Client: What is the target, and how does the starting design sit on it?

Consultant: The target is the cell shape-determining protein MreC from the Parcubacteria group, possibly just one domain of it.

Target sequence: MRKYVSTGALILLGVLVVQGGPLFKAKLSLSSLFGDVLGTGFDNAEDLKRRVDVLEDENESLRIQLLGKENDAVRSIKVYSSYPFSSRSELAIAAGGSQGIKSGEAVVHSGTILVGQVKSVLKSSSVVTTIFDPSWEMAVRIGDSEVDALMSGGNELSISLIPQDALVEEGDTVISADKNFPYGLELGYIKELHNTEGDVFQEAALEPTLKLKTLRDVTVYR

Starting binder: SNEEDIRKLKKFIKRAKEYQKIYKKIIKAAESSGADEDDLEEAKEILRRLKRMERENRFMLNRAQ

In silico complex, binder last:
């Protein structure tokens, strides 16, 4: 025997209790519902974040292991302080000709984040031109579509010569594609798109991945 | 061995791409449903980190081959 006649009243009371009391607890399940709906197989958003954290730890371990074996790099080079200077165009690093540094070599941080290029080399130190130098220009590719464009330095980094009809979105990653650099070094991502009807090209602001104020060490790829 | 290193890099790249697909779906669904702005931005940051890890491993893979 089923007694569903009073079920409507119990459901209404349950709804009032949820709305009046535990509504905030229901919000904690929204991320897990999206995960389940999308067919991820994860129990909730925290489980998914934890798995990504584990993956990041594995990546760091793998990077340390493999970079330790690499013969074409000078690693763990300290960056000299430029205090109290305000220029972002150049850095001095604690490696030079004695460590095999040569002019024109790519300077990176955290494996693949482009910092700049070696400009001049002394015996035990070098000067590096950074991507923020106003004269900096390099060929780049944008997003999964690999759209060709030009990156320019300065106080605000910019991407130009993007074809007007190209499929570029905010958040698209920008990588090096210049013959003078190792392919695929990260510069940052598209922050803003600017276009004018009738122009052949559009432009964008670049949000750099590099944080100069906290930069303390670099790798030079020979 | 170099062959073992290549296998580790390729395996990592595959896993990173799988997580990227998941986060792309989550972001798309969250945008459609009007999810909390802070949660959405966190998901986008995680997607950027996953893409960076894939590029790091592709960079090392290209040099090992």
């Amino acid at each position: 025997m089923r007694k569903y006649v009073s079920t409507g009243a119990l459901i209404l009371l349950g709804v009032l209790v949820v709305q009046g009391g535990p509504l905030f607890k229901a919000k904690l399940s929204l991320s897990s519902l999206f995960g389940d709906v999308l067919g991820t197989g994860f129990d909730n958003a925290e489980d998914l974040k934890r798995r990504v954290d584990v993956l990041e730890d594995e990546n760091e371990s793998l990077r340390i292991q493999l970079l330790g074996k690499e013969n074409d790099a000078v690693r763990s080079i300290k960056v000299y302080s430029s205090y109290p200077f305000s220029s972002r165009s150049e850095l001095a690093i604690a490696a030079g000709g004695s460590q095999g540094i040569k002019s024109g070599e790519a300077v990176v941080h955290s494996g693949t984040i482009l910092v700049g290029q070696v400009k001049s080399v002394l015996k035990s130190s070098s000067v590096v031109t950074t991507i923020f130098d106003p004269s900096w220009e390099m060929a780049v590719r944008i997003g999964d579509s690999e759209v060709d464009a030009l990156m320019s330095g300065g106080n605000e980094l910019s991407i130009s010569l993007i074809p007007q009809d190209a499929l570029v979105e905010e958040g698209d990653t920008v990588i090096s594609a210049d013959k003078n650099f190792p392919y695929g070094l990260e510069l940052g991502y598209i922050k803003e798109l600017h276009n004018t009807e009738g122009d052949v090209f559009q432009e964008a602001a670049l949000e750099p991945t590099l944080k100069l104020k906290t930069l303390r060490d670099v790798t030079v790829y020979r | 061995s170099n062959e073992e290193d290549i296998r580790k890099l390729k395996k990592f790249i595959k896993r990173a791409k799988e997580y990227q697909k998941i986060y792309k779906k989550i972001i798309k669904a969250a945008e459609s449903s009007g999810a909390d702005e802070d949660d959405l931005e966190e998901a986008k940051e995680i997607l950027r980190r996953l893409k960076r890890m894939e590029r790091e491993n592709r960079f090392m893979l290209n040099r090992a081959q």

The binder's two helices lie along a target helix running from Leu48 to Lys69. The second also reaches the target's strands and loops around Thr112, Glu186 and Tyr221. All structures and effects on binding here come from computer prediction, not laboratory measurement.

Client: The first mutant has glutamine in place of the binder's Glu56, which hydrogen-bonds to target Asn59 and touches Thr112. What happens?

Consultant: Predicted binding is essentially unchanged, so the starting design remains the incumbent, the best so far. Glutamine hydrogen-bonds to both partners, suggesting that the negative charge is dispensable.

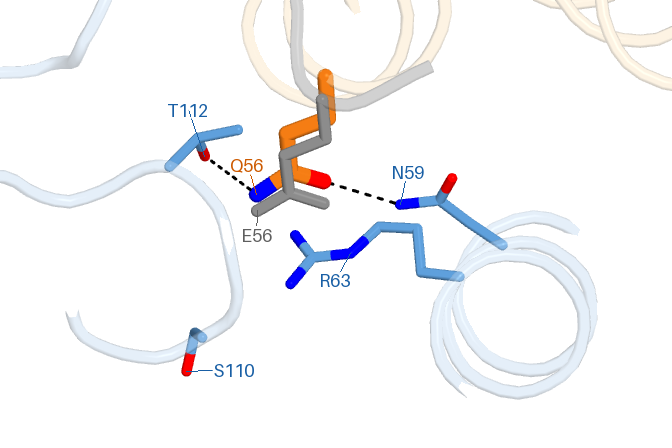
Glutamine in place of Glu56 near target Asn59, Arg63 and Thr112, with the old side chain gray, the new one orange and target residues blue. In every panel, a dashed line is a polar contact in that particular model; the description keeps to bonds found in a majority of the models.

Client: What about tyrosine in place of Arg49, lysine in place of Arg55 and isoleucine in place of Arg63? These second-helix arginines form salt bridges with target Glu56, Glu186, and Glu70 plus Asp72, respectively.

Consultant: Predicted affinity decreases sharply. The binder cannot be placed reliably, so contacts offer no explanation, though disturbing several charge pairs together may be costly.

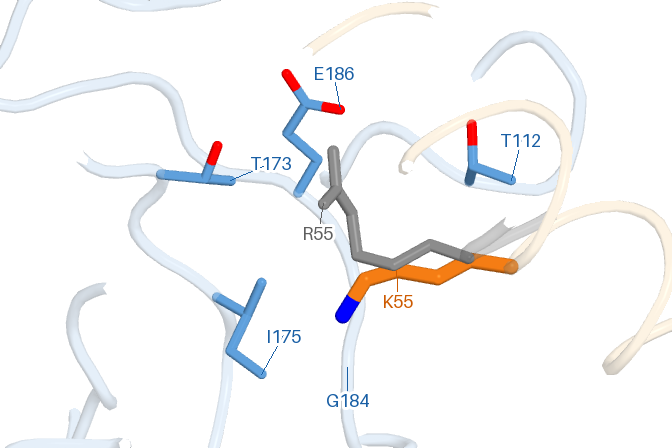
Lysine in place of Arg55, with target Thr173, Ile175 and Glu186.

Client: Suppose tyrosine in place of Arg49 comes with threonine in place of both Lys25 and Glu56. Lys25 has no lasting target contact.

Consultant: That is predicted to be harmful. Thr25 touches target Val37 and Thr56 hydrogen-bonds to Thr112, but Tyr49 offers target Glu56 only an uncharged partner, and binder Arg55 loses its salt bridge. Weaker charge pairing may be responsible.

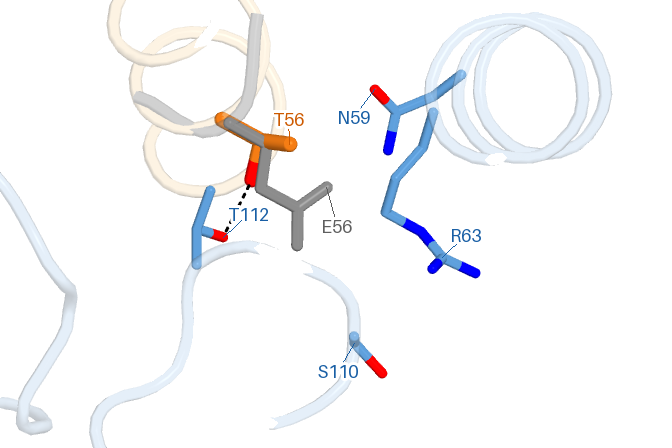
Threonine in place of Glu56, with target Asn59 and Thr112.

Client: And lysine in place of both Asn2 and Arg49, with phenylalanine in place of Arg55? Asn2 is free of the target, while Arg55 touches target Thr173 besides pairing with Glu186.

Consultant: Predicted binding is reduced. Lys49 keeps its salt bridge and Phe55 spreads over target Thr173, Ile175 and Leu185, but binder Phe59 loses target Pro182. The new ring might crowd its neighbor, though no swap is isolated.

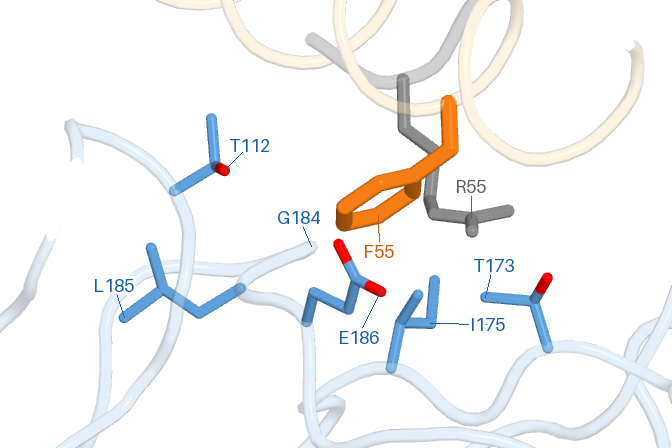
Phenylalanine in place of Arg55, with target Thr173, Ile175, Leu185 and Glu186.

Client: Binder Ile46 rests on target Val52. How does phenylalanine in place of Ile46 fare?

Consultant: It is predicted to be tolerated, without displacing the incumbent. The ring keeps Val52 and adds target Lys49, so there seems to be room but little to gain.

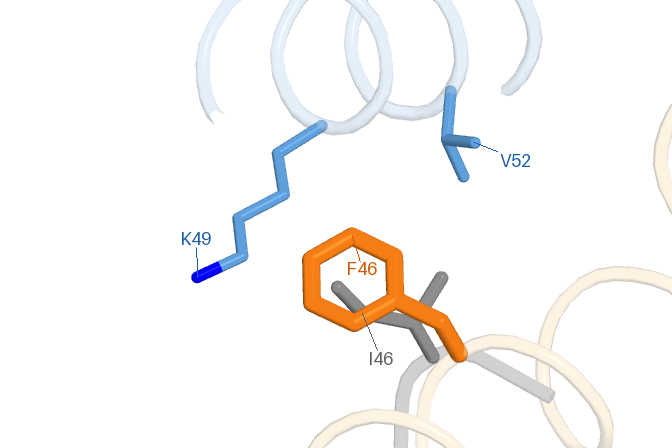
Phenylalanine in place of Ile46, with target Lys49 and Val52.

Client: Binder Leu50 also touches target Val52. What of phenylalanine in place of Leu50?

Consultant: Here predicted affinity decreases. The ring reaches target Leu55, but binder Met53 loses that same residue, and binder Phe59 and Arg63 lose target Pro182 and Tyr221. The extra bulk probably disturbs how the second helix sits.

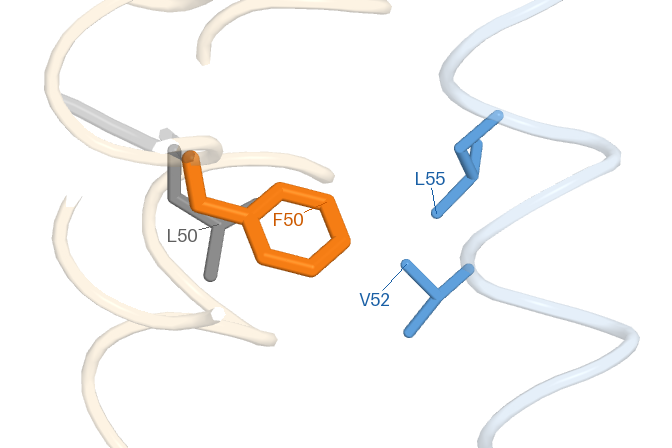
Phenylalanine in place of Leu50, with target Val52 and Leu55.

Client: Next comes phenylalanine in place of Leu9, leucine in place of Arg48 and aspartate in place of Glu56. Leu9 touches target Leu66, Arg48 touches Tyr189, and Glu56 bonds to Asn59.

Consultant: The combination is predicted to be damaging. Leu48 keeps target Tyr189, but Phe9 trades Leu66 for Leu62. Asp56 pairs with target Arg63 while sitting close to the negative Glu186. Repulsion or lost packing could each contribute.

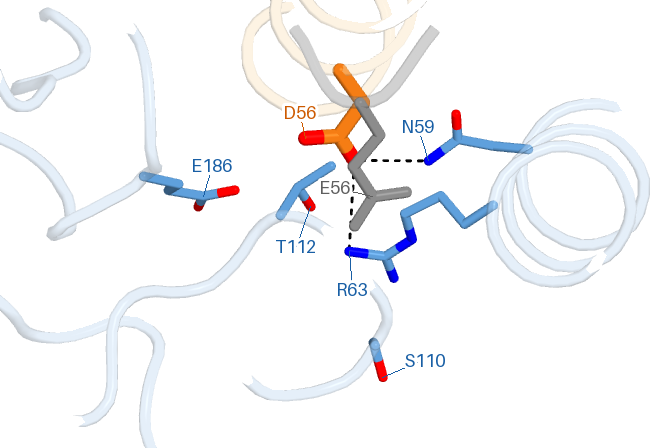
Aspartate in place of Glu56, with target Asn59, Arg63 and Glu186.

Client: What about glutamine in place of Phe12, Arg48 and Arg63? Phe12 lies against target Leu55, Glu58 and Asn59, Arg48 against Tyr189, and Arg63 against Tyr221 and its acidic partners.

Consultant: Predicted binding is about unchanged, and the incumbent stays. Gln12 only grazes the target and Gln63 lets go, while Gln48 hydrogen-bonds to the backbone of target Gly171. Either the lost contacts matter little or that bond compensates.

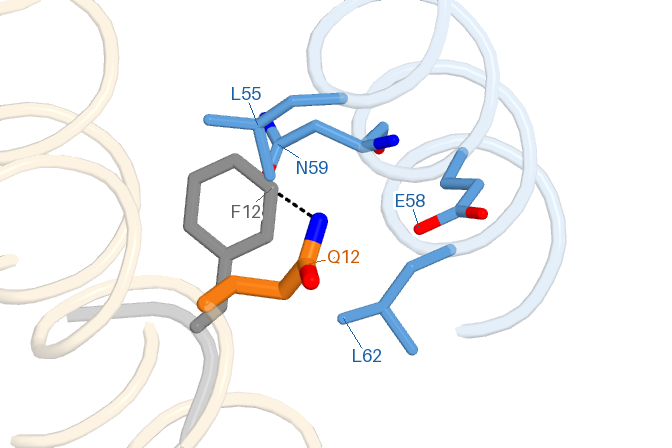
Glutamine in place of Phe12, with target Leu55, Glu58, Asn59 and Leu62.

Client: Take valine in place of Arg55, arginine in place of Asn62 and leucine in place of Ala64. Only Arg55 steadily touches the target, at Thr173 and Glu186.

Consultant: Predicted affinity increases greatly, and this mutant becomes the incumbent. Val55 nestles against target Thr173, Ile175 and Glu186, Arg62 reaches Tyr183, and Leu64 makes no lasting contact. Binder Lys51 also bonds to the backbone of target Gly171. A compact, nonpolar residue at 55 may let the helix settle better, but the credit belongs to the set.

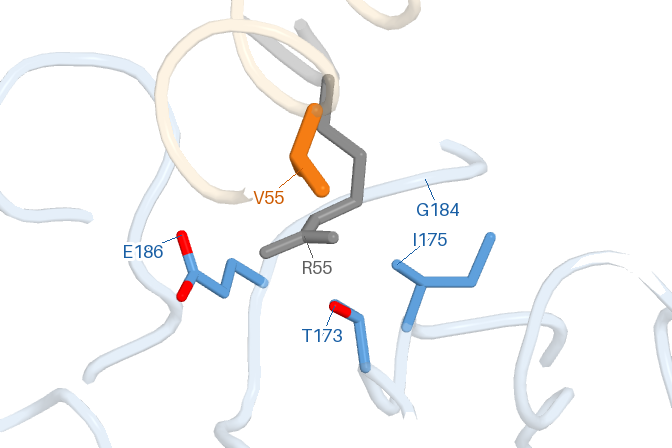
Valine in place of Arg55, with target Thr173, Ile175 and Glu186.

Client: On that incumbent, consider tyrosine in place of Arg15, leucine in place of Ile22 and lysine in place of Arg49. Arg15 pairs with target Glu58, Ile22 touches Leu48, and Arg49 now pairs with both Asp53 and Glu56.

Consultant: Predicted binding is severely reduced. The binder shifts, and although Leu22 keeps target Leu48, the salt bridges to Glu58 and Asp53 disappear. They may help hold the helices in register.

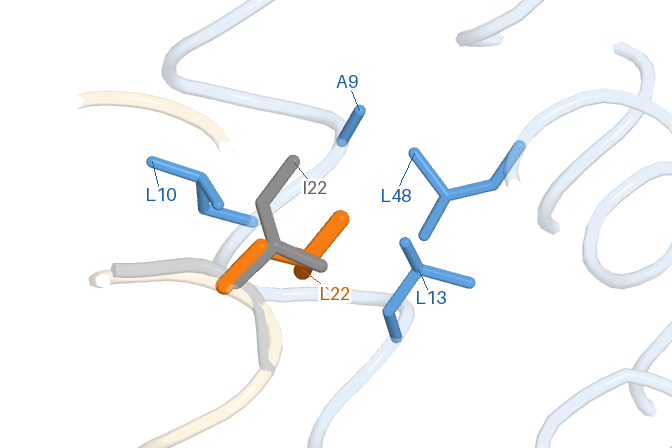
Leucine in place of Ile22 near target Leu48, with the old binder laid onto the new pose.

Client: And methionine in place of Ile22, histidine in place of Glu37 and serine in place of Asn57? Ile22 touches target Leu48, Glu37 has no steady partner, and Asn57 hydrogen-bonds to target Asn59.

Consultant: These swaps are predicted to be harmful together. Met22 keeps Leu48 and His37 stays free, but the shorter Ser57 hardly reaches Asn59. The missing hydrogen bond is a plausible cause.

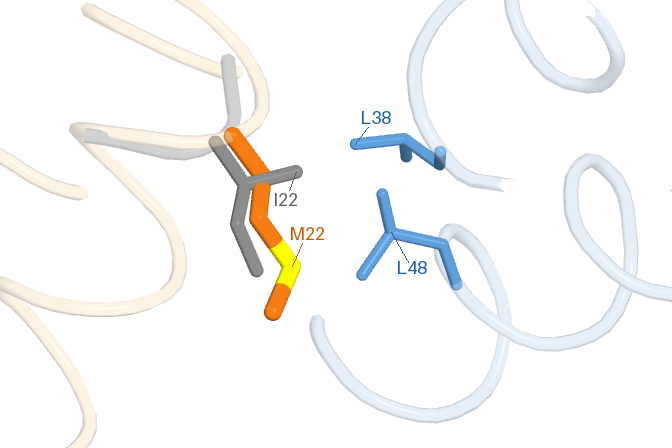
Methionine in place of Ile22, with target Leu38 and Leu48.

Client: What about isoleucine in place of Phe12 alone? The ring currently covers target Leu55, Glu58, Asn59 and Leu62.

Consultant: That is predicted to be advantageous, giving a new incumbent. Ile12 keeps all but Glu58, and binder Leu9 gains target Leu62. A smaller side chain may let the helices fit together more comfortably.

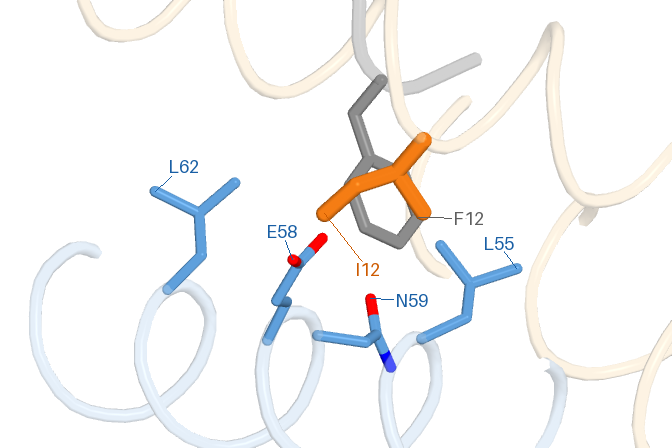
Isoleucine in place of Phe12, with target Leu55, Glu58, Asn59 and Leu62.

Client: Now aspartate in place of Ser33, lysine in place of Arg48 and isoleucine in place of Phe59. Ser33 brushes target Leu28 and Leu33, and Arg48 touches Tyr189. Phe59 sits among target Thr112, Tyr221 and the stretch from Pro182 to Leu185.

Consultant: Predicted affinity decreases steeply. Asp33 touches target Leu33, Lys48 loses Tyr189, and Ile59 keeps only Thr112 and Leu185. Isoleucine probably underfills the largely nonpolar site that the ring occupied.

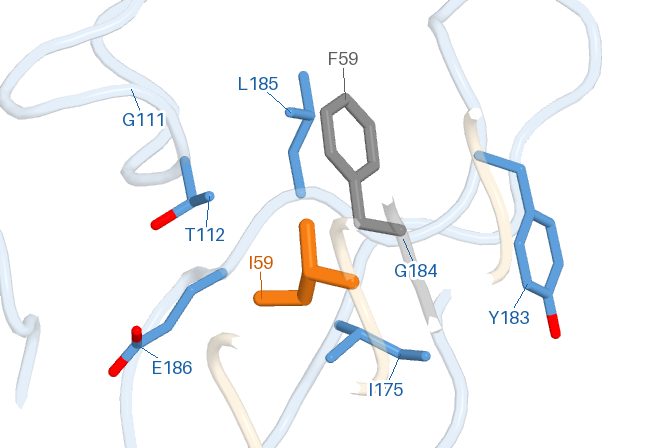
Isoleucine in place of Phe59, with target Thr112, Tyr183 and Leu185.

Client: How about glutamine in place of Ala43, leucine in place of Phe59 and phenylalanine in place of Met60? Ala43 grazes target Leu30, Phe59 occupies that same site, and Met60 touches Leu66 and Leu67.

Consultant: This is predicted to be very damaging. Gln43 meets target Leu30 and Phe60 adds target Arg63, but Leu59 holds only Pro182 and Tyr221. A ring next door apparently cannot make up for the one removed.

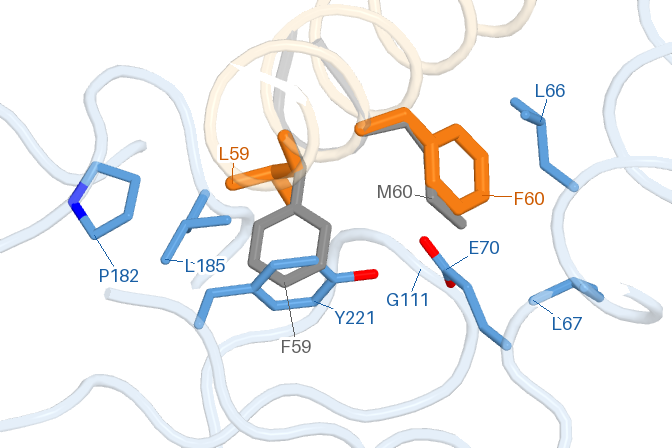
Leucine in place of Phe59 and phenylalanine in place of Met60 near target Leu66, Pro182 and Tyr221, with the old binder laid onto the new pose.

Client: And proline in place of Ser33, methionine in place of Leu40 and histidine in place of Phe59? Like Ser33, Leu40 makes only glancing contact, in its case with target Leu30.

Consultant: Predicted binding is greatly reduced. Pro33 and Met40 lose touch, and His59 hydrogen-bonds to target Tyr221 but leaves the Pro182 to Leu185 stretch. The smaller, polar ring seems a poor substitute, although each replacement of Phe59 comes with other swaps.

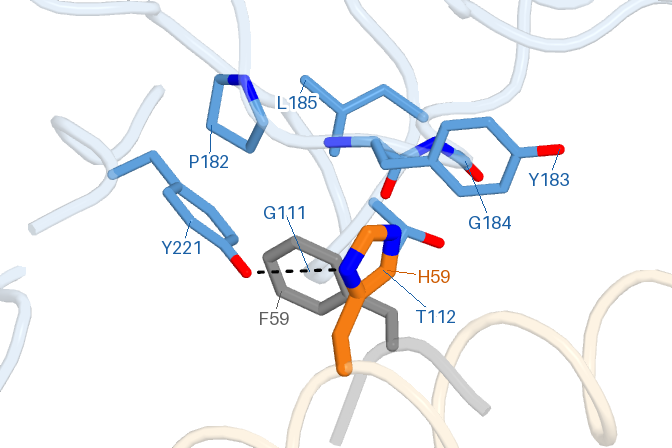
Histidine in place of Phe59, with target Thr112, Pro182, Leu185 and Tyr221.

Client: What of isoleucine in place of Lys8, with glutamine in place of both Ile12 and Glu56? Lys8 touches target Leu62, and Ile12 touches Leu55, Asn59 and Leu62. Binder Glu56 bonds to target Asn59 and lies near Glu186.

Consultant: The set is predicted to be helpful and becomes the incumbent. Ile8 gives target Leu62 a nonpolar partner, and Gln12 hydrogen-bonds to Glu58 and Asn59. Gln56 bonds to target Arg63 and Glu186, likely relieving repulsion. Both glutamines appeared earlier in mutants with no predicted gain, so the benefit may depend on Ile8 or the changed surroundings.

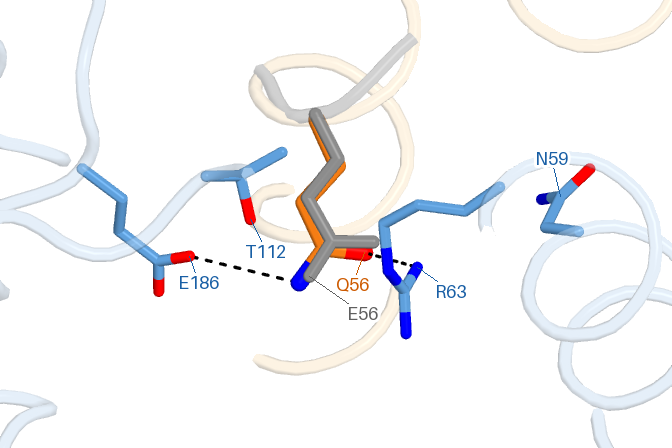
Glutamine in place of Glu56, with target Asn59, Arg63, Thr112 and Glu186.

Client: And arginine in place of Asp39, which touches target Ser29 and hydrogen-bonds to the backbone of Leu30?

Consultant: It is predicted to be harmless but no better, so the incumbent stands. Arg39 merely skims Leu30, suggesting that this edge of the interface contributes little.

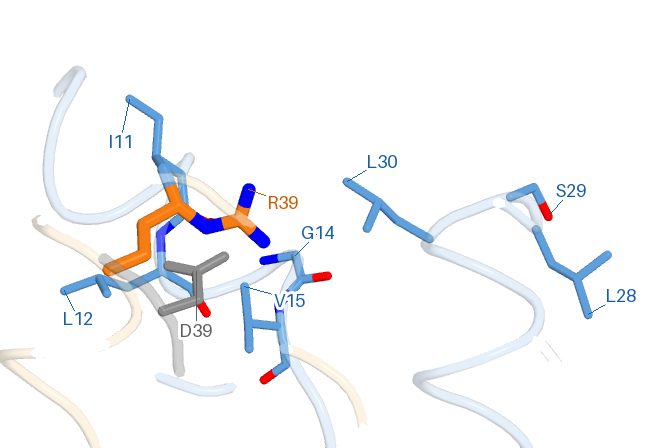
Arginine in place of Asp39, with target Leu28, Ser29 and Leu30.

Client: Which design is best overall?

Consultant: The one carrying Ile8, Gln12, Val55, Gln56, Arg62 and Leu64. Its predicted binding is greatly improved over the start, and its interface is confidently modelled.

Final binder: SNEEDIRILKKQIKRAKEYQKIYKKIIKAAESSGADEDDLEEAKEILRRLKRMEVQNRFMLRRLQ

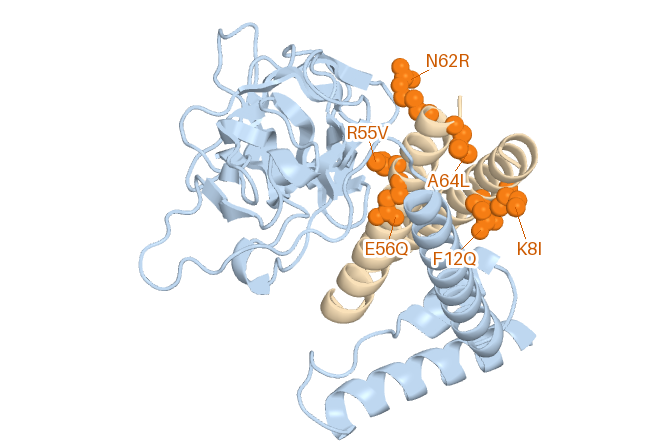
The final complex, with the target pale blue, the binder pale orange and side chains that differ from the start as orange spheres.

Client: So what does this target want from a binder?

Consultant: The predictions favor phenylalanine at binder position 59, against target Pro182, Leu185 and Tyr221. Nearby they favor compact valine at 55, over target Thr173 and Ile175, together with arginine at 62 and neutral glutamine at 56.

Along the target helix, they favor nonpolar residues at binder positions 8, 9, 46 and 50, facing target Leu62, Leu66 and Val52. Position 12 does well with isoleucine or, alongside Ile8 and Gln56, glutamine. The arginines at 15 and 49 seem worth keeping for target Glu58, Asp53 and Glu56.

They argue against phenylalanine at 50 and, less certainly because the swaps come in groups, against smaller residues at 59, a bulky ring at 55, aspartate at 56 and serine at 57.